The target is a bacterial pyridoxamine 5'-phosphate oxidase N-terminal domain-containing protein: MEEFKTAMGHLQEKFGNKDNLIGISTIALEPSTDGQPQPDARFVDAYYEDGAFYTVTYATTKKIQQITANPHVALCYVVDSFTATGRGENLGWVKAEKNLELAAKLREIFAEWYQDANNDEDPNTCILKVTLEQGLWNFPHEGRSTAIDFMAKTVVHKG

The starting binder is an antibody Fv: VH: QVQLQQSGAELMKPGASVKISCKATGYISDNASIEWVKQRPGHGLEWIGEIIPFIDETNYNEKFKGKATFTADTSSNTAYMQLSSLTSEDSAVYYCARLLKHPVVRKIYWGQGTSVTVSS VL: DIKMTQSPSSMYASLGERVTITCKASQDISKWLSWFQQKPGKSPKTLIYRADRLMDGVPSRFSGSGSGQDYSLTISSLEYEDMGIYYCLQVYSTRLTFGSGTKLEIK

The predicted pose of the binder on its target:
């Protein structure tokens, strides 16, 4: 528990209060030509808080449709080699009453581009939340890694 | 608003090296680069190159390869440019600029400049 | 390299006058053009991004227009504080290139 709280503090320090560029992988709606499930991926701008990443997107995009059908996602961040699995959820319209505080924070964090990209009056402008489940923080130049189980609230250090 | 604070003016001898810092505050985005620009009277503005900390990439104007070297410390949001083997041709005001490279917009914010004077 | 041809190189104008400065790119830059102002002894200040959008805090008397290769900056009613040198800058390519500047003076 104490190590988990420390790890969460480090994640907040690293990812908090900034526009993070993350790769997010989802399960495609259509299988591959051999009938197997296949991934799809894109980069998004994301705000980190308390074990989750939040992005503003459009409800009709492929990523929202895919997450609605299958909420399991993978996430990667190139700098410092952080990877994770998690669960995506469409929180709905940015102007929905339940979203007002979060949307205001996202407008602040993304202020450099938000108004050029989004029309808040459009009910399809929505918040995607990715709740982290398993994370791995690699420090290859130090020969160590930290695995985080967000569900069990446990941490394992190696190296 | 993005703010860029550069290190102070430098008076240098020929053949020396100088390192200029550029600290960014305000909006913090992985989609941003630090651009370095040289300004001399009568020579306009010249792009020296850029560092893109997120992907650990540098791009140099060929004219300045071997002259300029870029580094960054992402933990402090500070970029550096080192100029080597200084000559009088290197006397100039050097600007850093933060360029947002977002798919929707590209915005640039300027540092206050650092004067480098090379004398014998 | 994308060449930026800016004109005029200098101009005199009266207070309240409408001023237009032009910039031509050697290729289509898809409105990835910025305008910035530099007053003597001061750092550059970006006025316009994406050819026609104002940076926050820039007075509404400034406007930009253009597409493709041809761009302009307009000051609708010149004020004394607008004296300085104006530059265009393309941010389309990795290698940034600049116009040669336009010195604006009040007569």
């Amino acid at each position: 528990m104490e190590e988990f709280k420390t790890a969460m503090g480090h994640l907040q320090e690293k990812f908090g209060n900034k526009d993070n560029l993350i790769g997010i992988s989802t399960i495609a709606l259509e299988p591959s030509t051999d009938g197997q499930p296949q991934p799809d991926a894109r980069f998004v701008d994301a705000y980190y808080e308390d074990g989750a990443f939040y992005t503003v997107t459009y409800a009709t995009t492929k990523k929202i449709q895919q997450i609605t059908a299958n909420p399991h996602v993978a996430l990667c961040y190139v700098v410092d080699s952080f990877t994770a699995t998690g669960r995506g959820e469409n929180l709905g319209w940015v102007k929905a009453e339940k979203n007002l505080e979060l949307a205001a924070k996202l407008r602040e964090i993304f202020a450099e581009w938000y108004q050029d990209a989004n029309n808040d009056e459009d009910p399809n402008t929505c918040i995607l939340k990715v709740t982290l489940e398993q994370g791995l923080w690699n420090f290859p130049h130090e020969g160590r890694s930290t695995a985080i189980d967000f569900m069990a609230k446990t941490v394992v250090h190696k190296g | 608003q993005v703010q860029l604070q550069q290190s102070g003016a430098e008076l240098m001898k020929p053949g020396a090296s100088v390192k200029i810092s550029c600290k960014a505050t305000g909006y913090i985005s992985d989609n941003a680069s630090i651009e370095w620009v040289k300004q001399r009277p009568g020579h306009g503005l010249e792009w020296i190159g850029e560092i893109i900390p997120f992907i650990d990439e540098t791009n140099y104007n060929e004219k300045f390869k071997g002259k300029a070297t870029f580094t960054a410390d992402t933990s402090s949001n500070t970029a550096y440019m080192q100029l080597s083997s200084l000559t009088s041709e290197d006397s100039a005001v050097y600007y850093c600029a933060r360029l947002l490279k977002h798919p929707v917009v590209r915005k640039i914010y300027w540092g206050q400049g650092t004067s480098v004077t090379v004398s014998s | 390299d994308i060449k930026m041809t800016q004109s005029p190189s200098s101009m005199y104008a009266s207070l309240g006058e409408r001023v237009t400065i032009t910039c031509k790119a050697s290729q289509d830059i898809s409105k990835w053009l910025s305008w910035f102002q530099q007053k003597p002894g001061k750092s550059p200040k970006t006025l316009i991004y994406r050819a026609d959008r104002l940076m926050d805090g820039v007075p509404s008397r400034f406007s930009g227009s253009g597409s493709g290769q041809d761009y302009s900056l307009t000051i609708s009613s010149l004020e004394y504080e607008d004296m300085g040198i104006y530059y265009c800058l393309q941010v389309y390519s990795t290698r940034l290139t600049f116009g040669s500047g336009t010195k604006l003076e009040i007569k």

Binder residues are marked HC (heavy chain) or LC (light chain) and numbered sequentially along each chain; unmarked residues belong to the target. The site includes a loop carrying Lys18 and Asp19, strand residues Leu21, Asp45 and Tyr77, and a stretch presenting Glu112, Trp113 and Asp116. All structures and binding effects here are computed and would need confirming by experiment.

Q: What happens with HC F54W/V105I and LC Y49I?

A: This mutant is predicted to bind far worse than the starting design. Originally, HC Phe54 in CDR-H2 rests on Leu21, Tyr77 and Val79, HC Val105 in CDR-H3 meets Trp113 and Asp116, and framework LC Tyr49 hydrogen-bonds to Asp116. The mutant has no reliable modelled placement, so its contacts cannot explain the result.

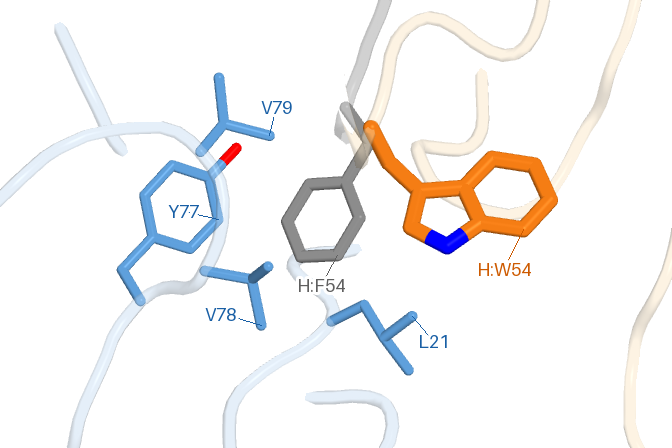
HC F54W is shown near Leu21, Tyr77, Val78 and Val79, with the old side chain gray, the new one orange and target residues blue. Only one of the repeated predictions is pictured each time, with dashes for its possible hydrogen bonds; the discussion ignores those that don't recur across predictions.

Q: How does HC H102I/V105K, in CDR-H3, compare?

A: The pair is predicted to be severely damaging, again with an uncertain binding position. Isoleucine cannot make the hydrogen bond from HC His102 to Asp45, and lysine puts a charge where valine lay against Trp113. Either could contribute.

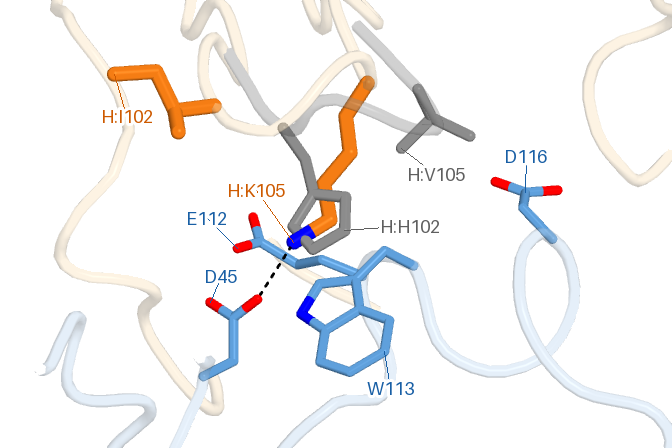
HC H102I/V105K is shown with Asp45, Glu112, Trp113 and Asp116.

Q: What about HC S29K/D30P with LC R53L?

A: Predicted binding is much worse. HC Asp30 in CDR-H1 forms a salt bridge with Lys18 and hydrogen bonds to Tyr77 and the backbones of Asp19 and Leu21; proline keeps only packing on Leu21. HC Lys29 merely grazes Asp19, where serine fitted closely, and leucine removes the CDR-L2 salt bridge from LC Arg53 to Asp116.

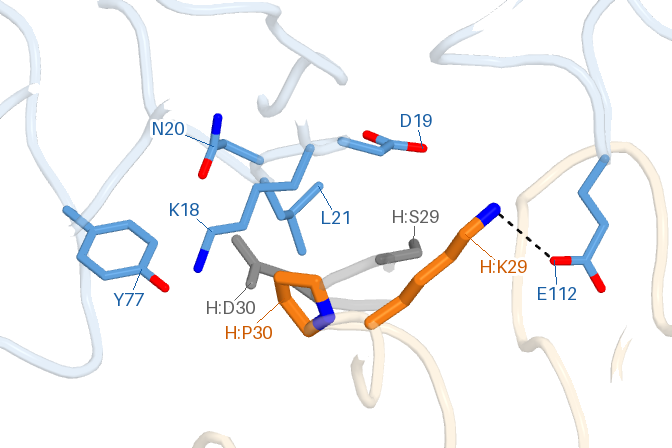
HC S29K/D30P is shown with Lys18, Asp19, Asn20, Leu21, Tyr77 and Glu112.

Q: What does HC D30P do alone?

A: It is predicted to be damaging, though less so than the triple mutant. Proline lies against Asp19, Asn20 and Leu21 but has neither a carboxylate nor a backbone NH. HC Ile28 also loses its backbone hydrogen bond to Asp19. Packing seems a poor substitute for this polar network.

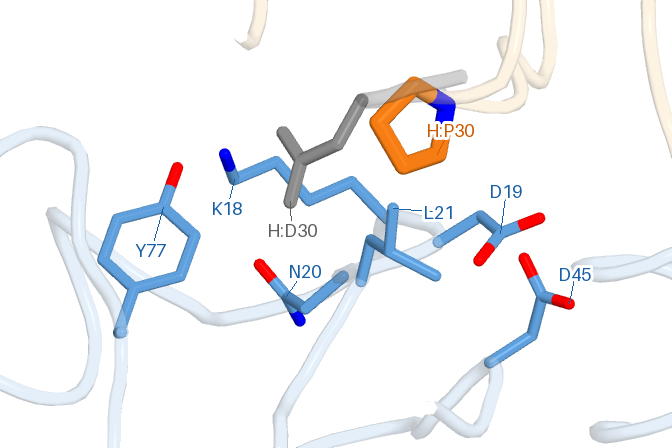
HC D30P is shown with Lys18, Asp19, Asn20, Leu21, Asp45 and Tyr77.

Q: How does HC I28E/L100R/V105K fare?

A: It is predicted to bind far worse. HC Glu28 keeps the backbone bond to Asp19. In CDR-H3, HC Arg100 trades leucine's packing on Glu112 for salt bridges to Asp19 and Asp45, and HC Lys105 also pairs with Asp45. However, the binder shifts, HC His102 leaves Trp113, and LC Asp56 approaches the like-charged Asp116. The displacement may cost more than the salt bridges provide.

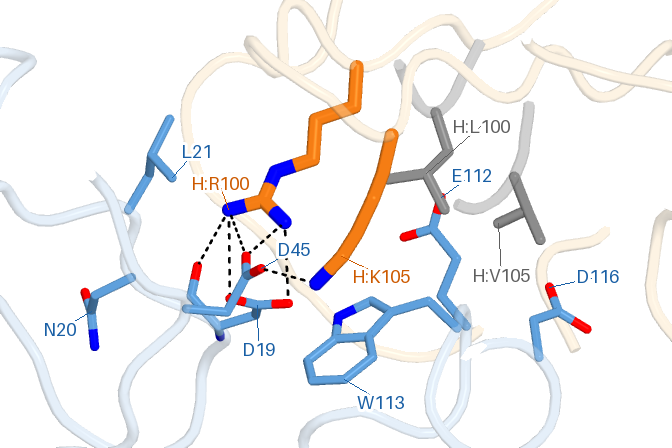
HC L100R/V105K is shown with Asp19, Asn20, Leu21, Asp45, Glu112, Trp113 and Asp116.

Q: What follows from HC V105I with LC R53G?

A: The combination is predicted to be damaging. Isoleucine preserves valine's contacts with Trp113 and Asp116, whereas glycine gives up the salt bridge to Asp116. HC Asn31 also loses its hydrogen bond to Asp45. These polar losses are plausible causes, although neither mutation is tested alone.

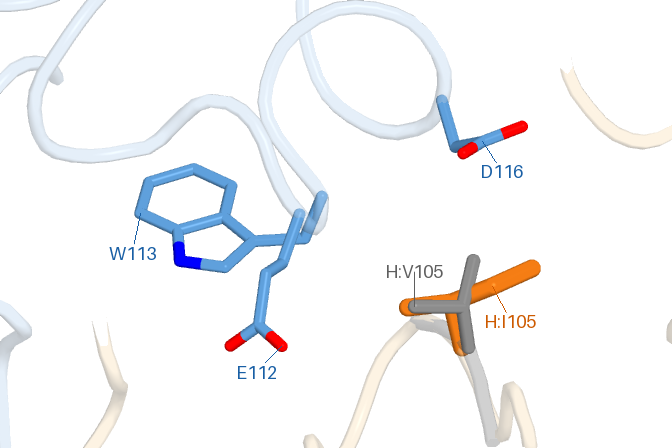
HC V105I is shown with Glu112, Trp113 and Asp116.

Q: What is the effect of HC S29T/L100Y?

A: This mutant is predicted to bind much worse. HC Tyr100 adds packing on Trp113 and a hydrogen bond to Asp19. Meanwhile, HC Thr29 hardly reaches Asp19, and the backbone bond from HC Ile28 disappears. Either the branched threonine or the tyrosine hydroxyl may disturb how CDR-H1 meets this target loop.

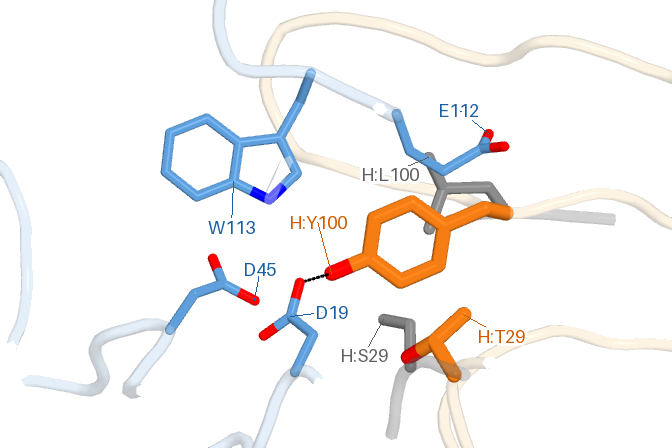
HC S29T/L100Y is shown with Asp19, Asp45, Glu112 and Trp113.

Q: How does HC F54V perform?

A: It is predicted to be advantageous and becomes the best design so far. Phenylalanine lay against Leu21, Tyr77 and Val79, while valine only brushes the last two. Contacts alone do not explain the gain; perhaps a smaller side chain lets neighboring residues settle more comfortably.

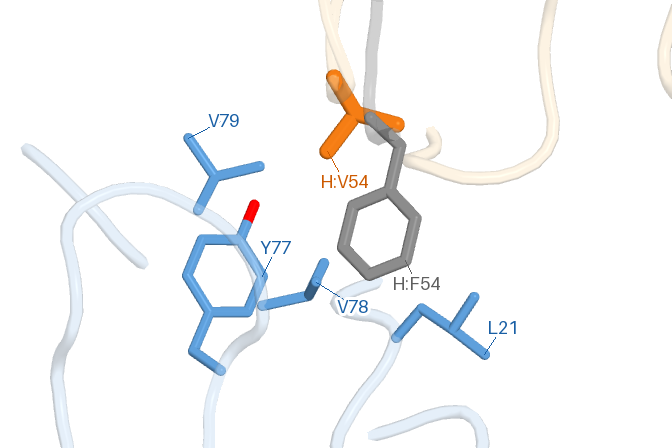
HC F54V is shown with Leu21, Tyr77, Val78 and Val79.

Q: What happens when HC I28F/D30L/I55F is added?

A: Predicted binding is worse than for the best design so far. HC Phe28 loses isoleucine's contacts with Lys18 and Asp19, HC Leu30 retains only packing on Tyr77, and HC Phe55 in CDR-H2 leaves Val79 to skim Val78. HC Lys107 gains a salt bridge to Asp116, apparently too little to offset the dismantled polar network.

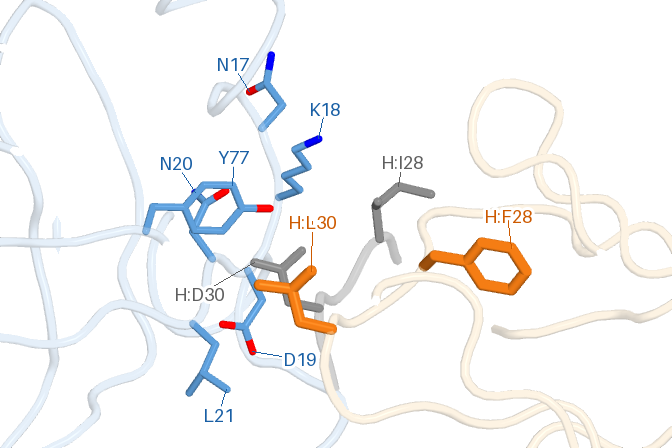
HC I28F/D30L is shown with Asn17, Lys18, Asp19, Asn20, Leu21 and Tyr77.

Q: What about HC V54I?

A: Isoleucine is predicted to bind worse than valine, despite fuller contact with Tyr77 and Val79. In CDR-H1, HC Tyr27 moves from Ala111 and Glu112 toward Glu108, and HC Ile28 leaves Lys18. Together with the phenylalanine comparison, this suggests that extra bulk here is unhelpful.

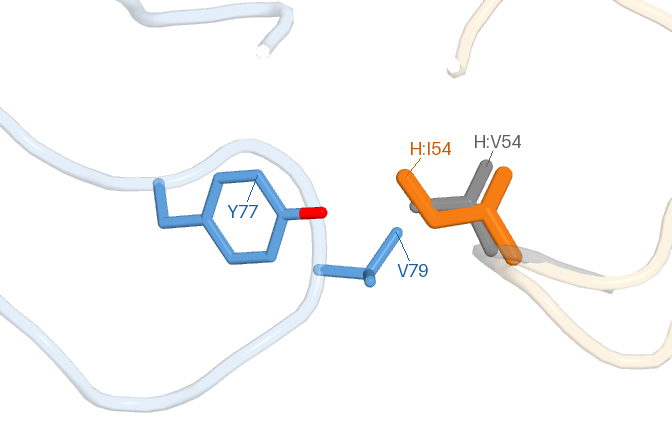
HC V54I is shown with Tyr77 and Val79.

Q: How does HC D30N compare?

A: It is predicted to be severely damaging. Asparagine is similar in shape to aspartate but uncharged. The Lys18 salt bridge and the hydrogen bonds vanish, leaving faint contact with Asp19, Asn20, Leu21 and Tyr77. The carboxylate probably holds this whole arrangement together.

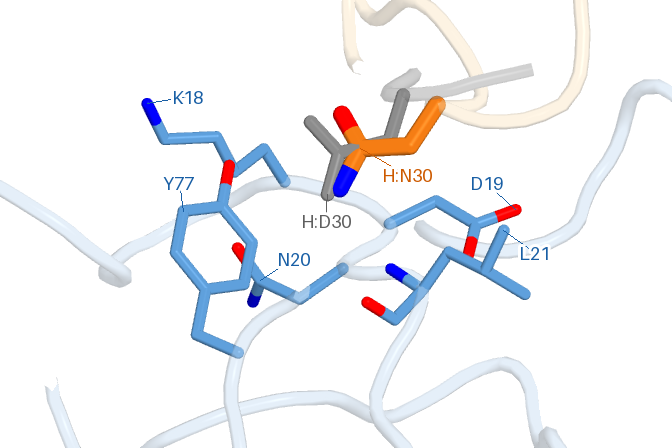
HC D30N is shown with Lys18, Asp19, Asn20, Leu21 and Tyr77.

Q: What does HC I55R do?

A: It is predicted to be tolerated, with essentially no change, and is not carried forward. Arginine lies against Val79 as isoleucine did, presumably using the hydrocarbon part of its side chain, and its charge finds no target partner.

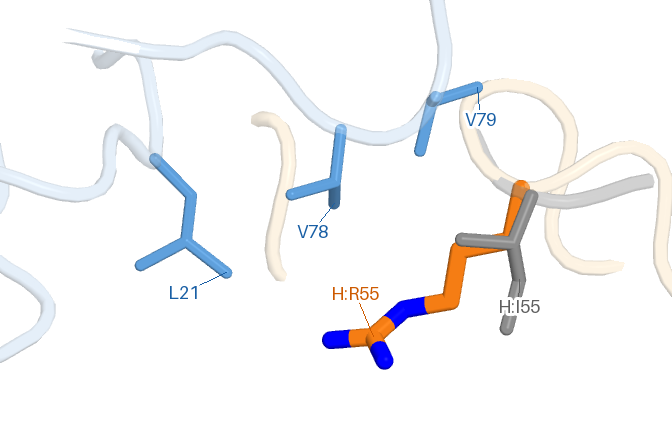
HC I55R is shown with Leu21, Val78 and Val79.

Q: What comes of HC N31R/L100F with LC R95P?

A: This mutant is predicted to bind better, and all three mutations are kept. HC Arg31 in CDR-H1 replaces a hydrogen bond to Asp45 with a salt bridge and packing. HC Phe100 keeps contact with Glu112 and adds Trp113, without the hydroxyl that drew tyrosine to Asp19. LC position 95, in CDR-L3, has no lasting target contact before or after. Both heavy-chain changes look chemically suitable, but the credit cannot be divided.

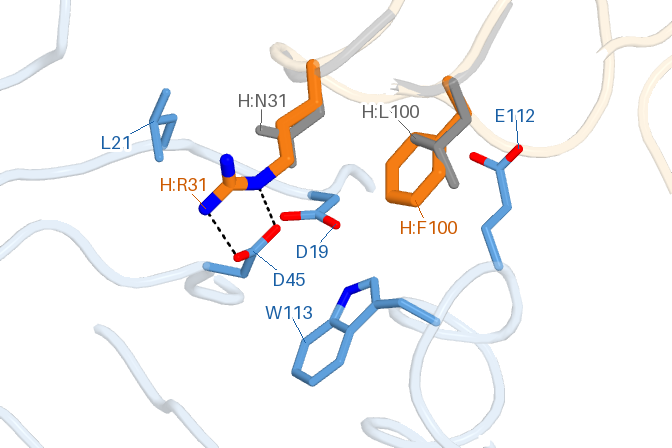
HC N31R/L100F is shown with Asp19, Leu21, Asp45, Glu112 and Trp113.

Q: How does HC S29V/R31T with LC Y49D fare?

A: A large loss of binding is predicted. HC Val29 still meets Asp19, but HC Thr31 touches Leu21 instead of pairing with Asp45. LC Asp49 replaces tyrosine's hydrogen bond to Asp116 with a nearby negative charge. The lost attraction and added repulsion probably both matter.

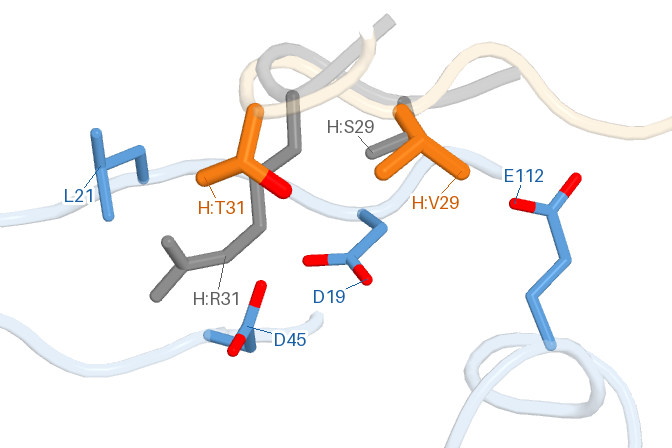
HC S29V/R31T is shown with Asp19, Leu21, Asp45 and Glu112.

Q: What is the effect of HC S29W?

A: It is predicted to be damaging. Tryptophan keeps serine's contact with Asp19 and reaches Glu112, but HC Tyr27 leaves Ala111 and Glu112, and HC Ile28 leaves Lys18. The large ring may push its neighbors aside.

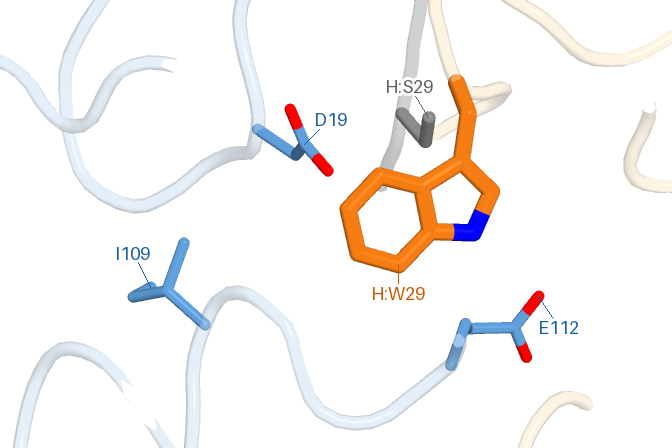
HC S29W is shown with Asp19, Ile109 and Glu112.

Q: What happens with HC I28D/Y109R?

A: The pair is predicted to be advantageous and is kept. HC Asp28 gives up packing on Lys18 but retains the backbone bond to Asp19. In CDR-H3, HC Arg109 forms a salt bridge with Glu112, which tyrosine scarcely reached. HC Tyr27 moves to hydrogen-bond with Lys105 and Glu108. The salt bridge is a plausible contributor, though neither mutation is isolated.

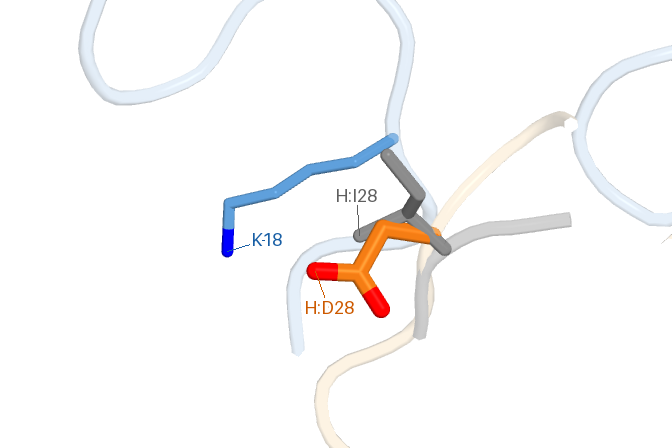
HC I28D is shown with Lys18.

The best design overall carries HC I28D/N31R/F54V/L100F/Y109R and LC R95P. It has a confidently modelled interface and is predicted to bind far better than the start: VH: QVQLQQSGAELMKPGASVKISCKATGYDSDRASIEWVKQRPGHGLEWIGEIIPVIDETNYNEKFKGKATFTADTSSNTAYMQLSSLTSEDSAVYYCARLFKHPVVRKIRWGQGTSVTVSS VL: DIKMTQSPSSMYASLGERVTITCKASQDISKWLSWFQQKPGKSPKTLIYRADRLMDGVPSRFSGSGSGQDYSLTISSLEYEDMGIYYCLQVYSTPLTFGSGTKLEIK

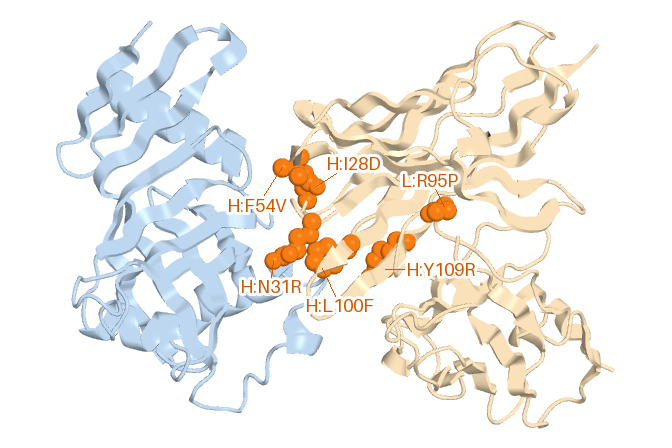
The final complex is shown with the target pale blue, the binder pale orange and the mutated side chains as orange spheres.

For this target, the predictions favor aspartate at HC 30, facing Lys18 and Tyr77, with the surrounding backbone bonded to Asp19. Single mutations also support small side chains at HC 29 and HC 54, namely serine and valine, while HC 55 accepts isoleucine or arginine.

Evidence from combined mutations favors positive or hydrogen-bonding partners for the target's acids: HC Arg31 and HC His102 for Asp45, HC Arg109 alongside the unmutated HC Arg98 for Glu112, and LC Tyr49 for Asp116. Trp113 appears suited to nonpolar packing from HC Phe100 and HC Val105.

The predictions discourage removing the HC 30 carboxylate, adding bulk at HC 29 or HC 54, and placing an acid beside Asp116. Extra contacts and salt bridges appear to be poor bargains when they displace the binder or loosen its hold on the Asp19 loop.